# An antibody Fv against a bacterial HMA domain

How does an antibody grip a surface that is mostly exposed β-strand? On this bacterial HMA domain-containing protein, the strands mix arginines and glutamates with tyrosines, a methionine and a proline, so a binder must satisfy charges and cover nonpolar patches side by side. All structures and binding effects here are model predictions, and experiments might disagree.

Target: MHTTQRLTIPIDGLGCGGALRAEGVLSRLPGVIRAYVNPATEMGYVEYDPGQFDLSHLRSALARAGFEAGPPSIR

Starting Fv: VH: QVQLVQSGAEVKKPGSSVKVSCKASGYTSNYDLVNWVRQAPGQGLEWMGWIIPYYGKTYYNPKFKGRVTITADKSTSTAYMELSSLRSEDTAVYYCAREYGLPALEYWGQGTTVTVSS VL: DIVMTQSPDSLAVSLGERATINCRSSQSFSSSSSSNVLEWYQQKPGQPPKLLIYKASTRASGVPDRFSGSGSGTDFTLTISSLQAEDVAVYYCFHSASDLFTFGGGTKVEIK

In silico complex, binder last:
Amino acid sequence: MHTTQRLTIPIDGLGCGGALRAEGVLSRLPGVIRAYVNPATEMGYVEYDPGQFDLSHLRSALARAGFEAGPPSIR
Amino acid sequence: QVQLVQSGAEVKKPGSSVKVSCKASGYTSNYDLVNWVRQAPGQGLEWMGWIIPYYGKTYYNPKFKGRVTITADKSTSTAYMELSSLRSEDTAVYYCAREYGLPALEYWGQGTTVTVSS
Amino acid sequence: DIVMTQSPDSLAVSLGERATINCRSSQSFSSSSSSNVLEWYQQKPGQPPKLLIYKASTRASGVPDRFSGSGSGTDFTLTISSLQAEDVAVYYCFHSASDLFTFGGGTKVEIK
């Protein structure tokens, strides 16, 4: 895919090791190319293929893993 | 295209304060980290601190703790860095640098020269 | 506190030859591959820094493919595979994976 888009999302409920778990959740979503979660800023970063990525699944995937997500900011 | 425009050069006396502004234009988010970085003449880059404008959450390099205050005005997409109790060693170019959806400082302001002399 | 040590402090390389810049952190960044958030910035005289590489090995948009980043843990490398005249600059590594963000001391690259 040639087209990538990017978003940031604030993630609550990280705790010890939570940044790695949240990052794993994001990385496994269809269409995600790269994901990173910073434990200090509590910000998630997702680069994705908009043809494959379903934004509506983002928040629910994090919620199922025990995290609360704020509104995503898309670029 | 995002652009960061900083306020103009300043000449200050020791013991005073300076406040540098950094205005973003283009499509930005109040969740994007804004960083302040300085560079003394002939020296390397030195990170001063960051802010997440939406939350007002900040973190400062301990070297500057107590002298630096970073703020943001979300309505104008403008961040500010104020450095107090200026010393001659604070003479530097001050940059703002902003994330734009990547975990990296993708956009940089033009720099603001602050000269502290008696 | 994390200290980022760059080597060498300066480097002279013939046009078209390879330039190699190292960055070492005082602590490991990684308990997983995704926690290796290390960036490389290029700064030419009189200009602000420019992002080259993020997450250790991903080139930023518009960066020529002669620039590559590698490494993980404590040891990271920026490579310019075929030095061009416009690559004369100071290069900085930058750590942003913790709450205290830190630049390396810089490496000045010159043409031999």

Numbering is sequential along each chain. Binder residues are marked VH or VL, and each design is compared with the baseline, the best so far.

## The strand face around target R6 and E47

Think of the first design, VH G101W with VL Y54N, as a large downgrade to predicted binding. In the starting Fv, VH G101 skims target R6, T8 and R75, while framework residue VL Y54 lies against target E47 and hydrogen-bonds to it. The variant has no reliable placement. Tryptophan may crowd the strands, and asparagine may fall short of the glutamate.

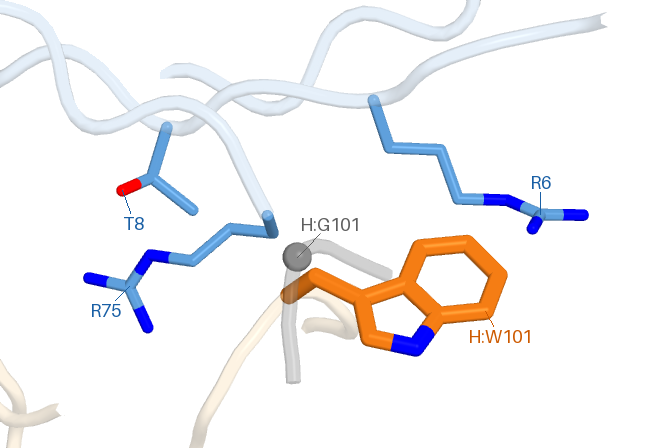
VH G101W near target R6, T8 and R75, with the old side chain gray, the new one orange and target residues blue. Dashes in these pictures mark polar contacts in a single prediction; the discussion ignores those that don't recur across predictions.

For VH S29W with VL Y54K, predicted binding goes down. VH S29 normally hydrogen-bonds to target S73, and the new contacts are uncertain. Lysine could in principle pair with target E47, but it lacks tyrosine's flat ring and brings positive charge near target R6 and R34.

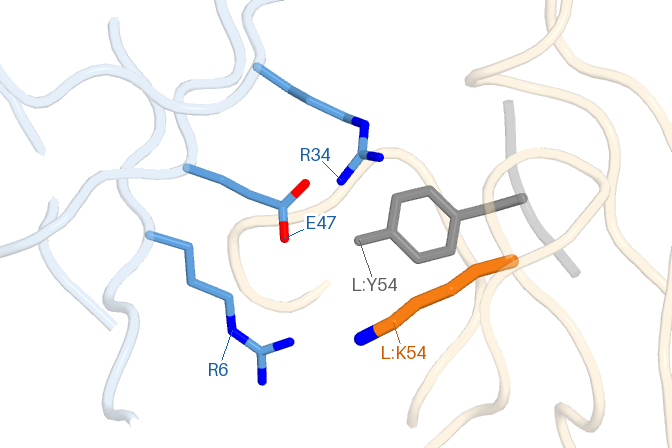
VL Y54K with target R6, R34 and E47.

Calculations indicate that VH Y55T with VL Y54L strongly disfavors the complex. No dependable arrangement emerges. Threonine shortens the side chain resting on target P10, and leucine cannot hydrogen-bond to target E47. All three replacements of VL Y54 suggest that ring and hydroxyl matter, though each has a companion change.

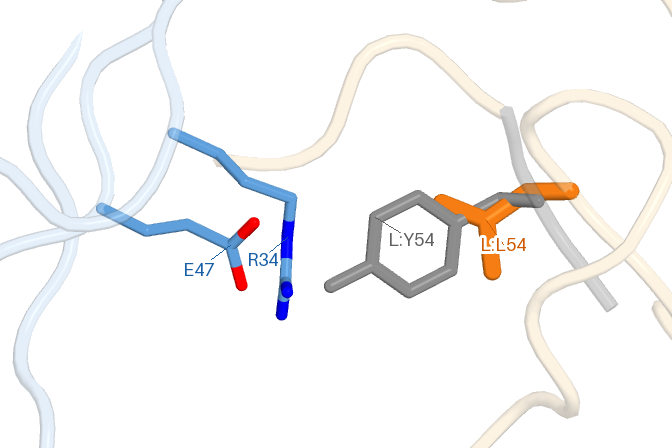
VL Y54L with target R34 and E47.

Per the model, VH G101A with VH L102F probably impairs recognition severely. VH L102 sits against target R6 and E47, and the variant cannot be placed with confidence. An added methyl beside a larger ring may overfill this stretch of CDR-H3.

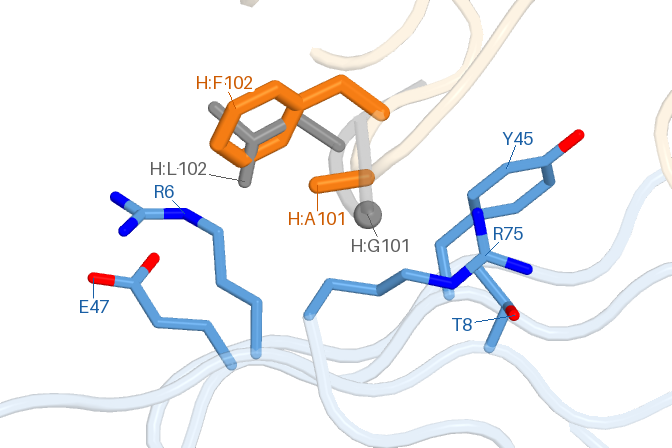
VH G101A and VH L102F with target R6, T8, Y45, E47 and R75.

## The tyrosine patch and the target's 39–41 loop

Introducing VH K57P with VH P103A is expected to lower binding sharply. VH K57 hydrogen-bonds to the backbone of target A40, and VH P103 nestles against target Y36 and Y45. The new geometry is unresolved, but one change removes a donor and the other a rigid ring well suited to aromatic faces.

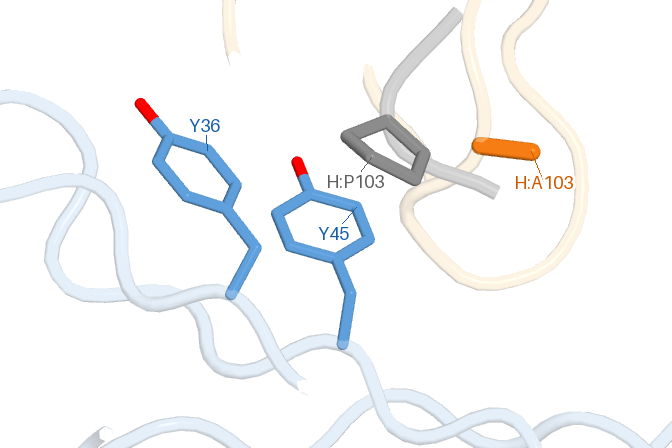
VH P103A laid onto the baseline pose, with target Y36 and Y45.

VL S98V with VL D99N amounts to a major downgrade in modelled binding. Both CDR-L3 residues only brush target A40, with VL S98 also near target N38, yet the variant finds no convincing position. Such light contacts do not explain the loss.

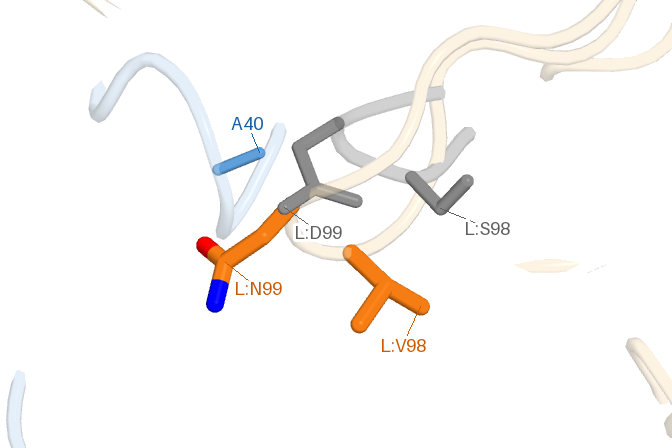
VL S98V and VL D99N beside target A40.

## CDR-H3 and its flanking loops

With VH L102P and VH E106A, the predicted direction is steeply downward. Both original residues engage target R6, the leucine by packing and the glutamate through a salt bridge. The model offers no trustworthy replacement contacts. Alanine removes the countercharge, and proline may distort the loop.

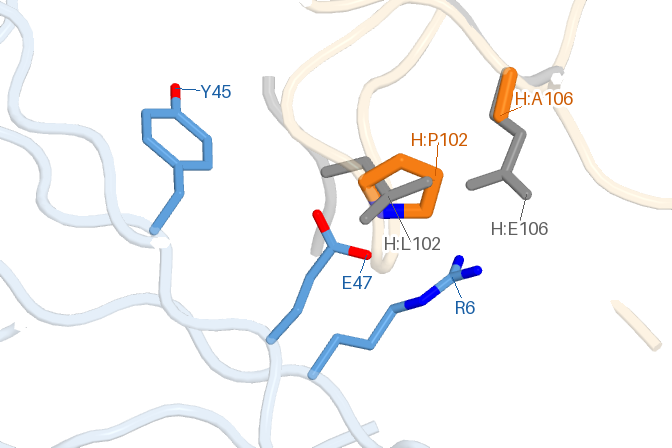
VH L102P and VH E106A laid onto the baseline pose, with target R6, Y45 and E47.

The calculations weigh heavily against complex formation with VH Y27K and VL S96F. VH Y27 grazes target R75, and VL S96 makes a backbone hydrogen bond to target N38. The variant's placement is unclear. Lysine may repel the arginine, while phenylalanine's bulk could push that backbone out of reach.

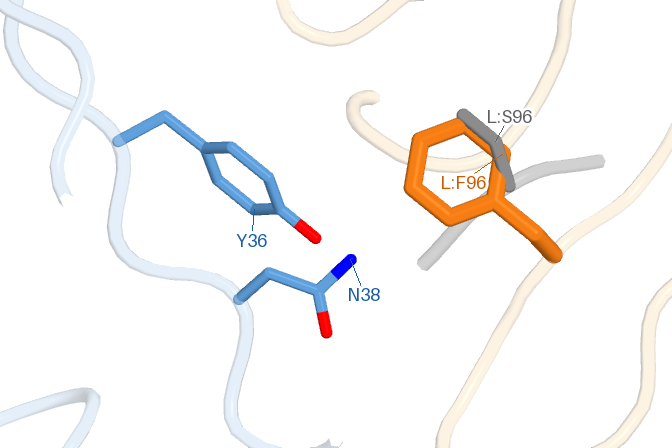
VL S96F with target Y36 and N38.

By the model's account, VH K57L with VH L102Y probably damages recognition badly, leaving no credible pose. Leucine, like proline earlier, cannot supply the side-chain hydrogen bond to target A40. A second aromatic at VH 102 may again fit poorly against target R6 and E47.

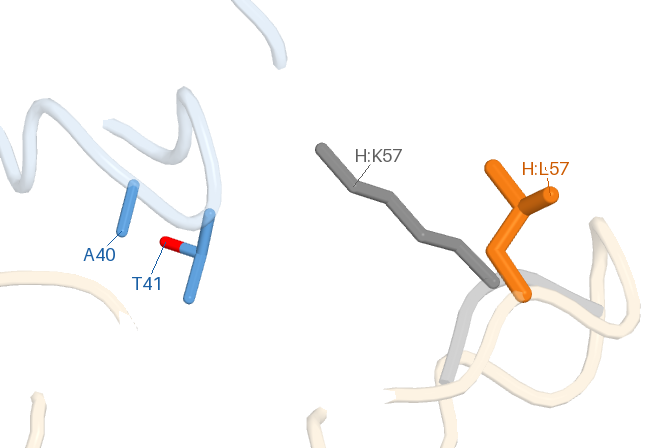
VH K57L laid onto the baseline pose, with target A40 and T41.

## CDR-H1 and CDR-H3 around target T8 and R75

Introducing VH Y27F with VH Y31F is predicted to lower binding. Each loses only a hydroxyl. VH F27 has no lasting target contact, and VH F31 keeps target P10 and P71 but lets go of target M43. Farther away, VL K55 loses its hydrogen bond to the backbone of target A35, hinting at a broader shift.

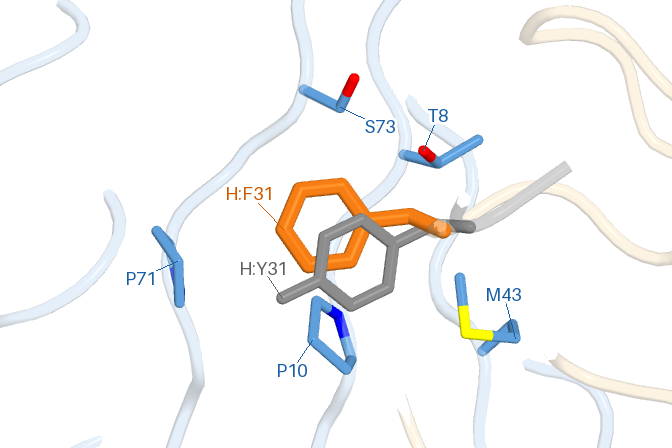
VH Y31F with target T8, P10, M43, P71 and S73.

Count VH T28G with VH G101S as a downgrade to computed binding. VH 28 still just reaches target R75, while the new serine presses against target R6 and R75. Its neighbors rearrange: VH Y100 moves its backbone hydrogen bond from target R6 to R75, and VH L102 leaves target E47. VH I52 also leaves target M43. Even a small side chain at VH 101 seems to displace the loop.

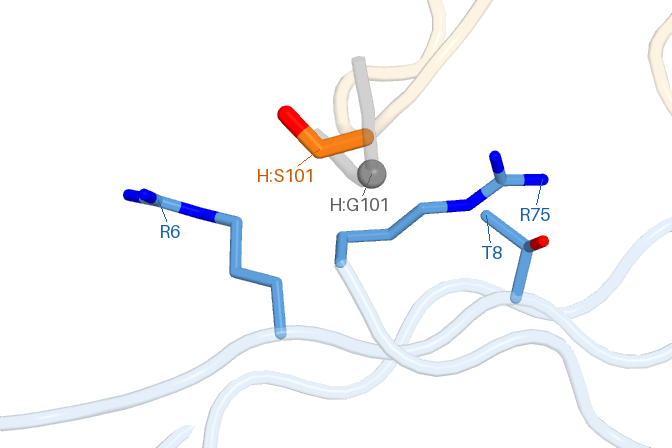
VH G101S with target R6, T8 and R75.

For VH L102N with VL D99N, predicted binding falls a long way. No well-defined complex results. Asparagine is close to leucine in size but offers less nonpolar surface to the stems of target R6 and E47. VL D99N has appeared in another poor design, however, so either could be responsible.

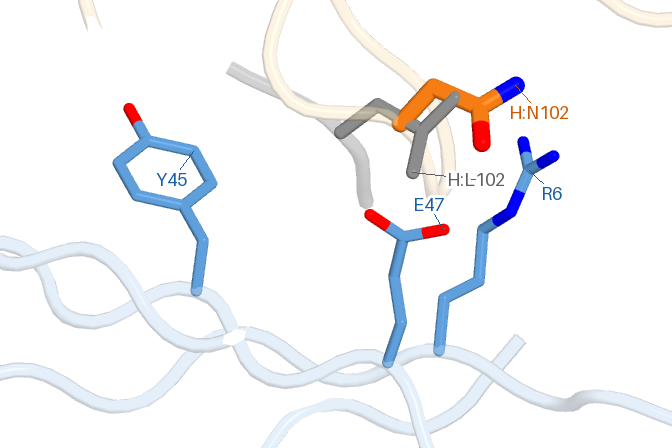
VH L102N laid onto the baseline pose, with target R6, Y45 and E47.

Calculations indicate that VH Y31D with VL S32D favors complex formation. VH 31 gives up packing on target P10 and P71, keeps target M43, and hydrogen-bonds to target T8 and S73. Aspartate plausibly suits these hydroxyls, with target R75 nearby, in a way phenylalanine cannot. VL 32, previously just touching target helix residues L20 and E23, now hydrogen-bonds to the backbone of target G17. VL T58 also gains contact with target R34. Either aspartate may drive the gain, and both enter the new baseline.

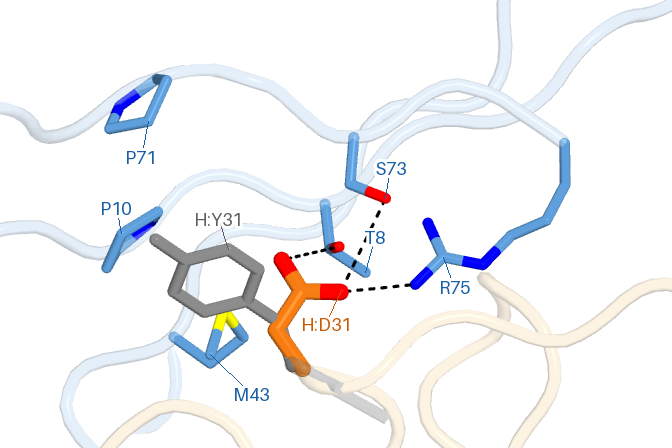
VH Y31D with target T8, P10, M43, P71, S73 and R75.

Per the model, VH G101S with VL S31T probably weakens recognition greatly. VL 31 loses its faint contact with target L20. VH S101 again leans on target R6 and R75, and again the VH Y100 bond to target R6 and the VH L102 packing on target E47 disappear, which implicates the serine. Target T8 switches from VH D31 to VH D32, and new packing of VH Y54 on target G70 and P71 does not compensate.

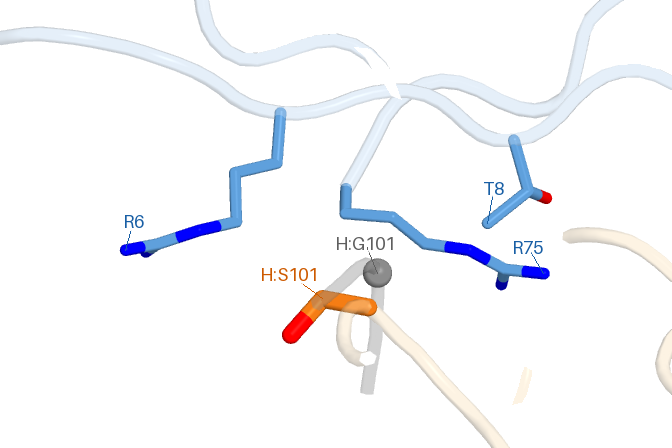
VH G101S with target R6, T8 and R75.

## The acidic contacts and CDR-H2

Introducing VH D32E with VH L102V is expected to cut binding substantially. VH D32 forms a salt bridge with target R75, and the variant's contacts cannot be assigned. Glutamate keeps the charge but may overshoot, while valine may be too short to span target R6 and E47.

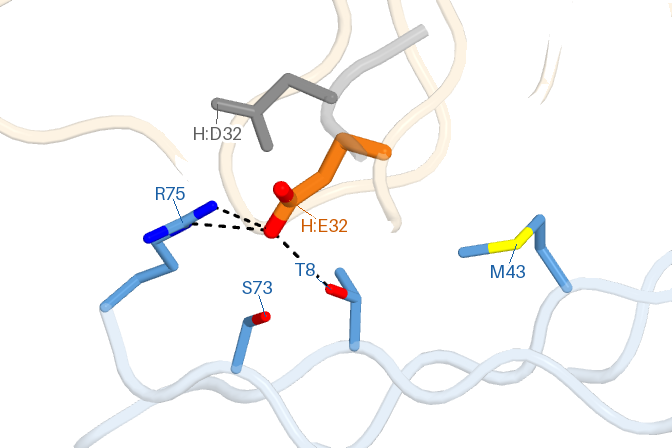
VH D32E with target T8, M43, S73 and R75.

Think of VH E99D with VL S34A as a steep downgrade to predicted binding. VH E99 both packs and hydrogen-bonds with target Y45, whereas VL S34 in this baseline merely skirts target L20, E23 and Y36. The new pose is too uncertain to read, but aspartate may not reach the tyrosine.

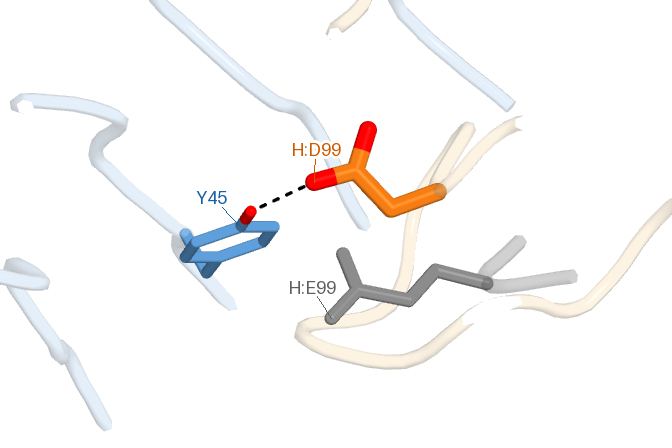
VH E99D beside target Y45.

For VH Y27A with VH I52L, predicted binding goes up. In the baseline, VH Y27 lies on target R75 and hydrogen-bonds to the backbone of target I74; alanine keeps neither contact. VH 52 moves from target T41 to M43, perhaps because leucine's more distant branch suits the methionine. VH D31 trades its bond to target T8 for packing on target S73. These exchanges do not clearly explain the gain, and both changes are kept.

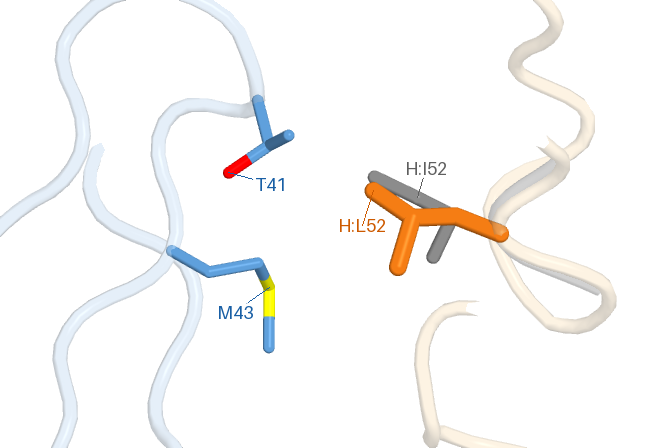
VH I52L with target T41 and M43.

## The whole interface

The best design carries VH Y27A, VH Y31D, VH I52L and VL S32D. Its predicted binding is far better than the start's, with moderate confidence in the interface.

Final Fv: VH: QVQLVQSGAEVKKPGSSVKVSCKASGATSNDDLVNWVRQAPGQGLEWMGWILPYYGKTYYNPKFKGRVTITADKSTSTAYMELSSLRSEDTAVYYCAREYGLPALEYWGQGTTVTVSS VL: DIVMTQSPDSLAVSLGERATINCRSSQSFSSDSSSNVLEWYQQKPGQPPKLLIYKASTRASGVPDRFSGSGSGTDFTLTISSLQAEDVAVYYCFHSASDLFTFGGGTKVEIK

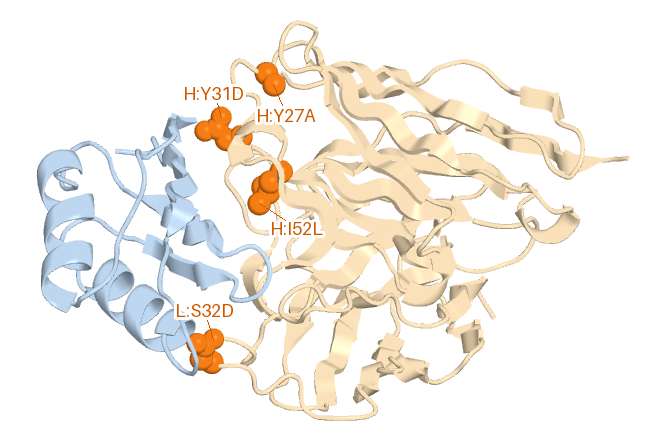
The final complex, with the target pale blue, the binder pale orange and changed side chains as orange spheres.

The predictions favor carboxylates facing the target's arginines and hydroxyls: VH E106 at target R6, VH D32 at target R75, VH E99 at target Y45 and VH D31 at target S73. Target E47 appears to want the ring and hydroxyl of VL Y54. Lysines supply backbone bonds, VL K55 to target A35 and VH K57 now to target T41, with a salt bridge to target E42.

Packing comes from VH L102 on target R6 and E47, VH P103 on target Y36 and Y45, VH L52 on target M43, and VH Y55 on target P10. VH 27 needs no aromatic ring, and VL D32's contribution is uncertain because its bond to target G17 is not among the final contacts.

Since changes come in pairs, single-position preferences remain inferences. Still, the predictions favor keeping glycine at VH 101 and leucine at VH 102, and avoiding replacement of VL Y54, loss of VH K57, or altered length at VH D32 and VH E99.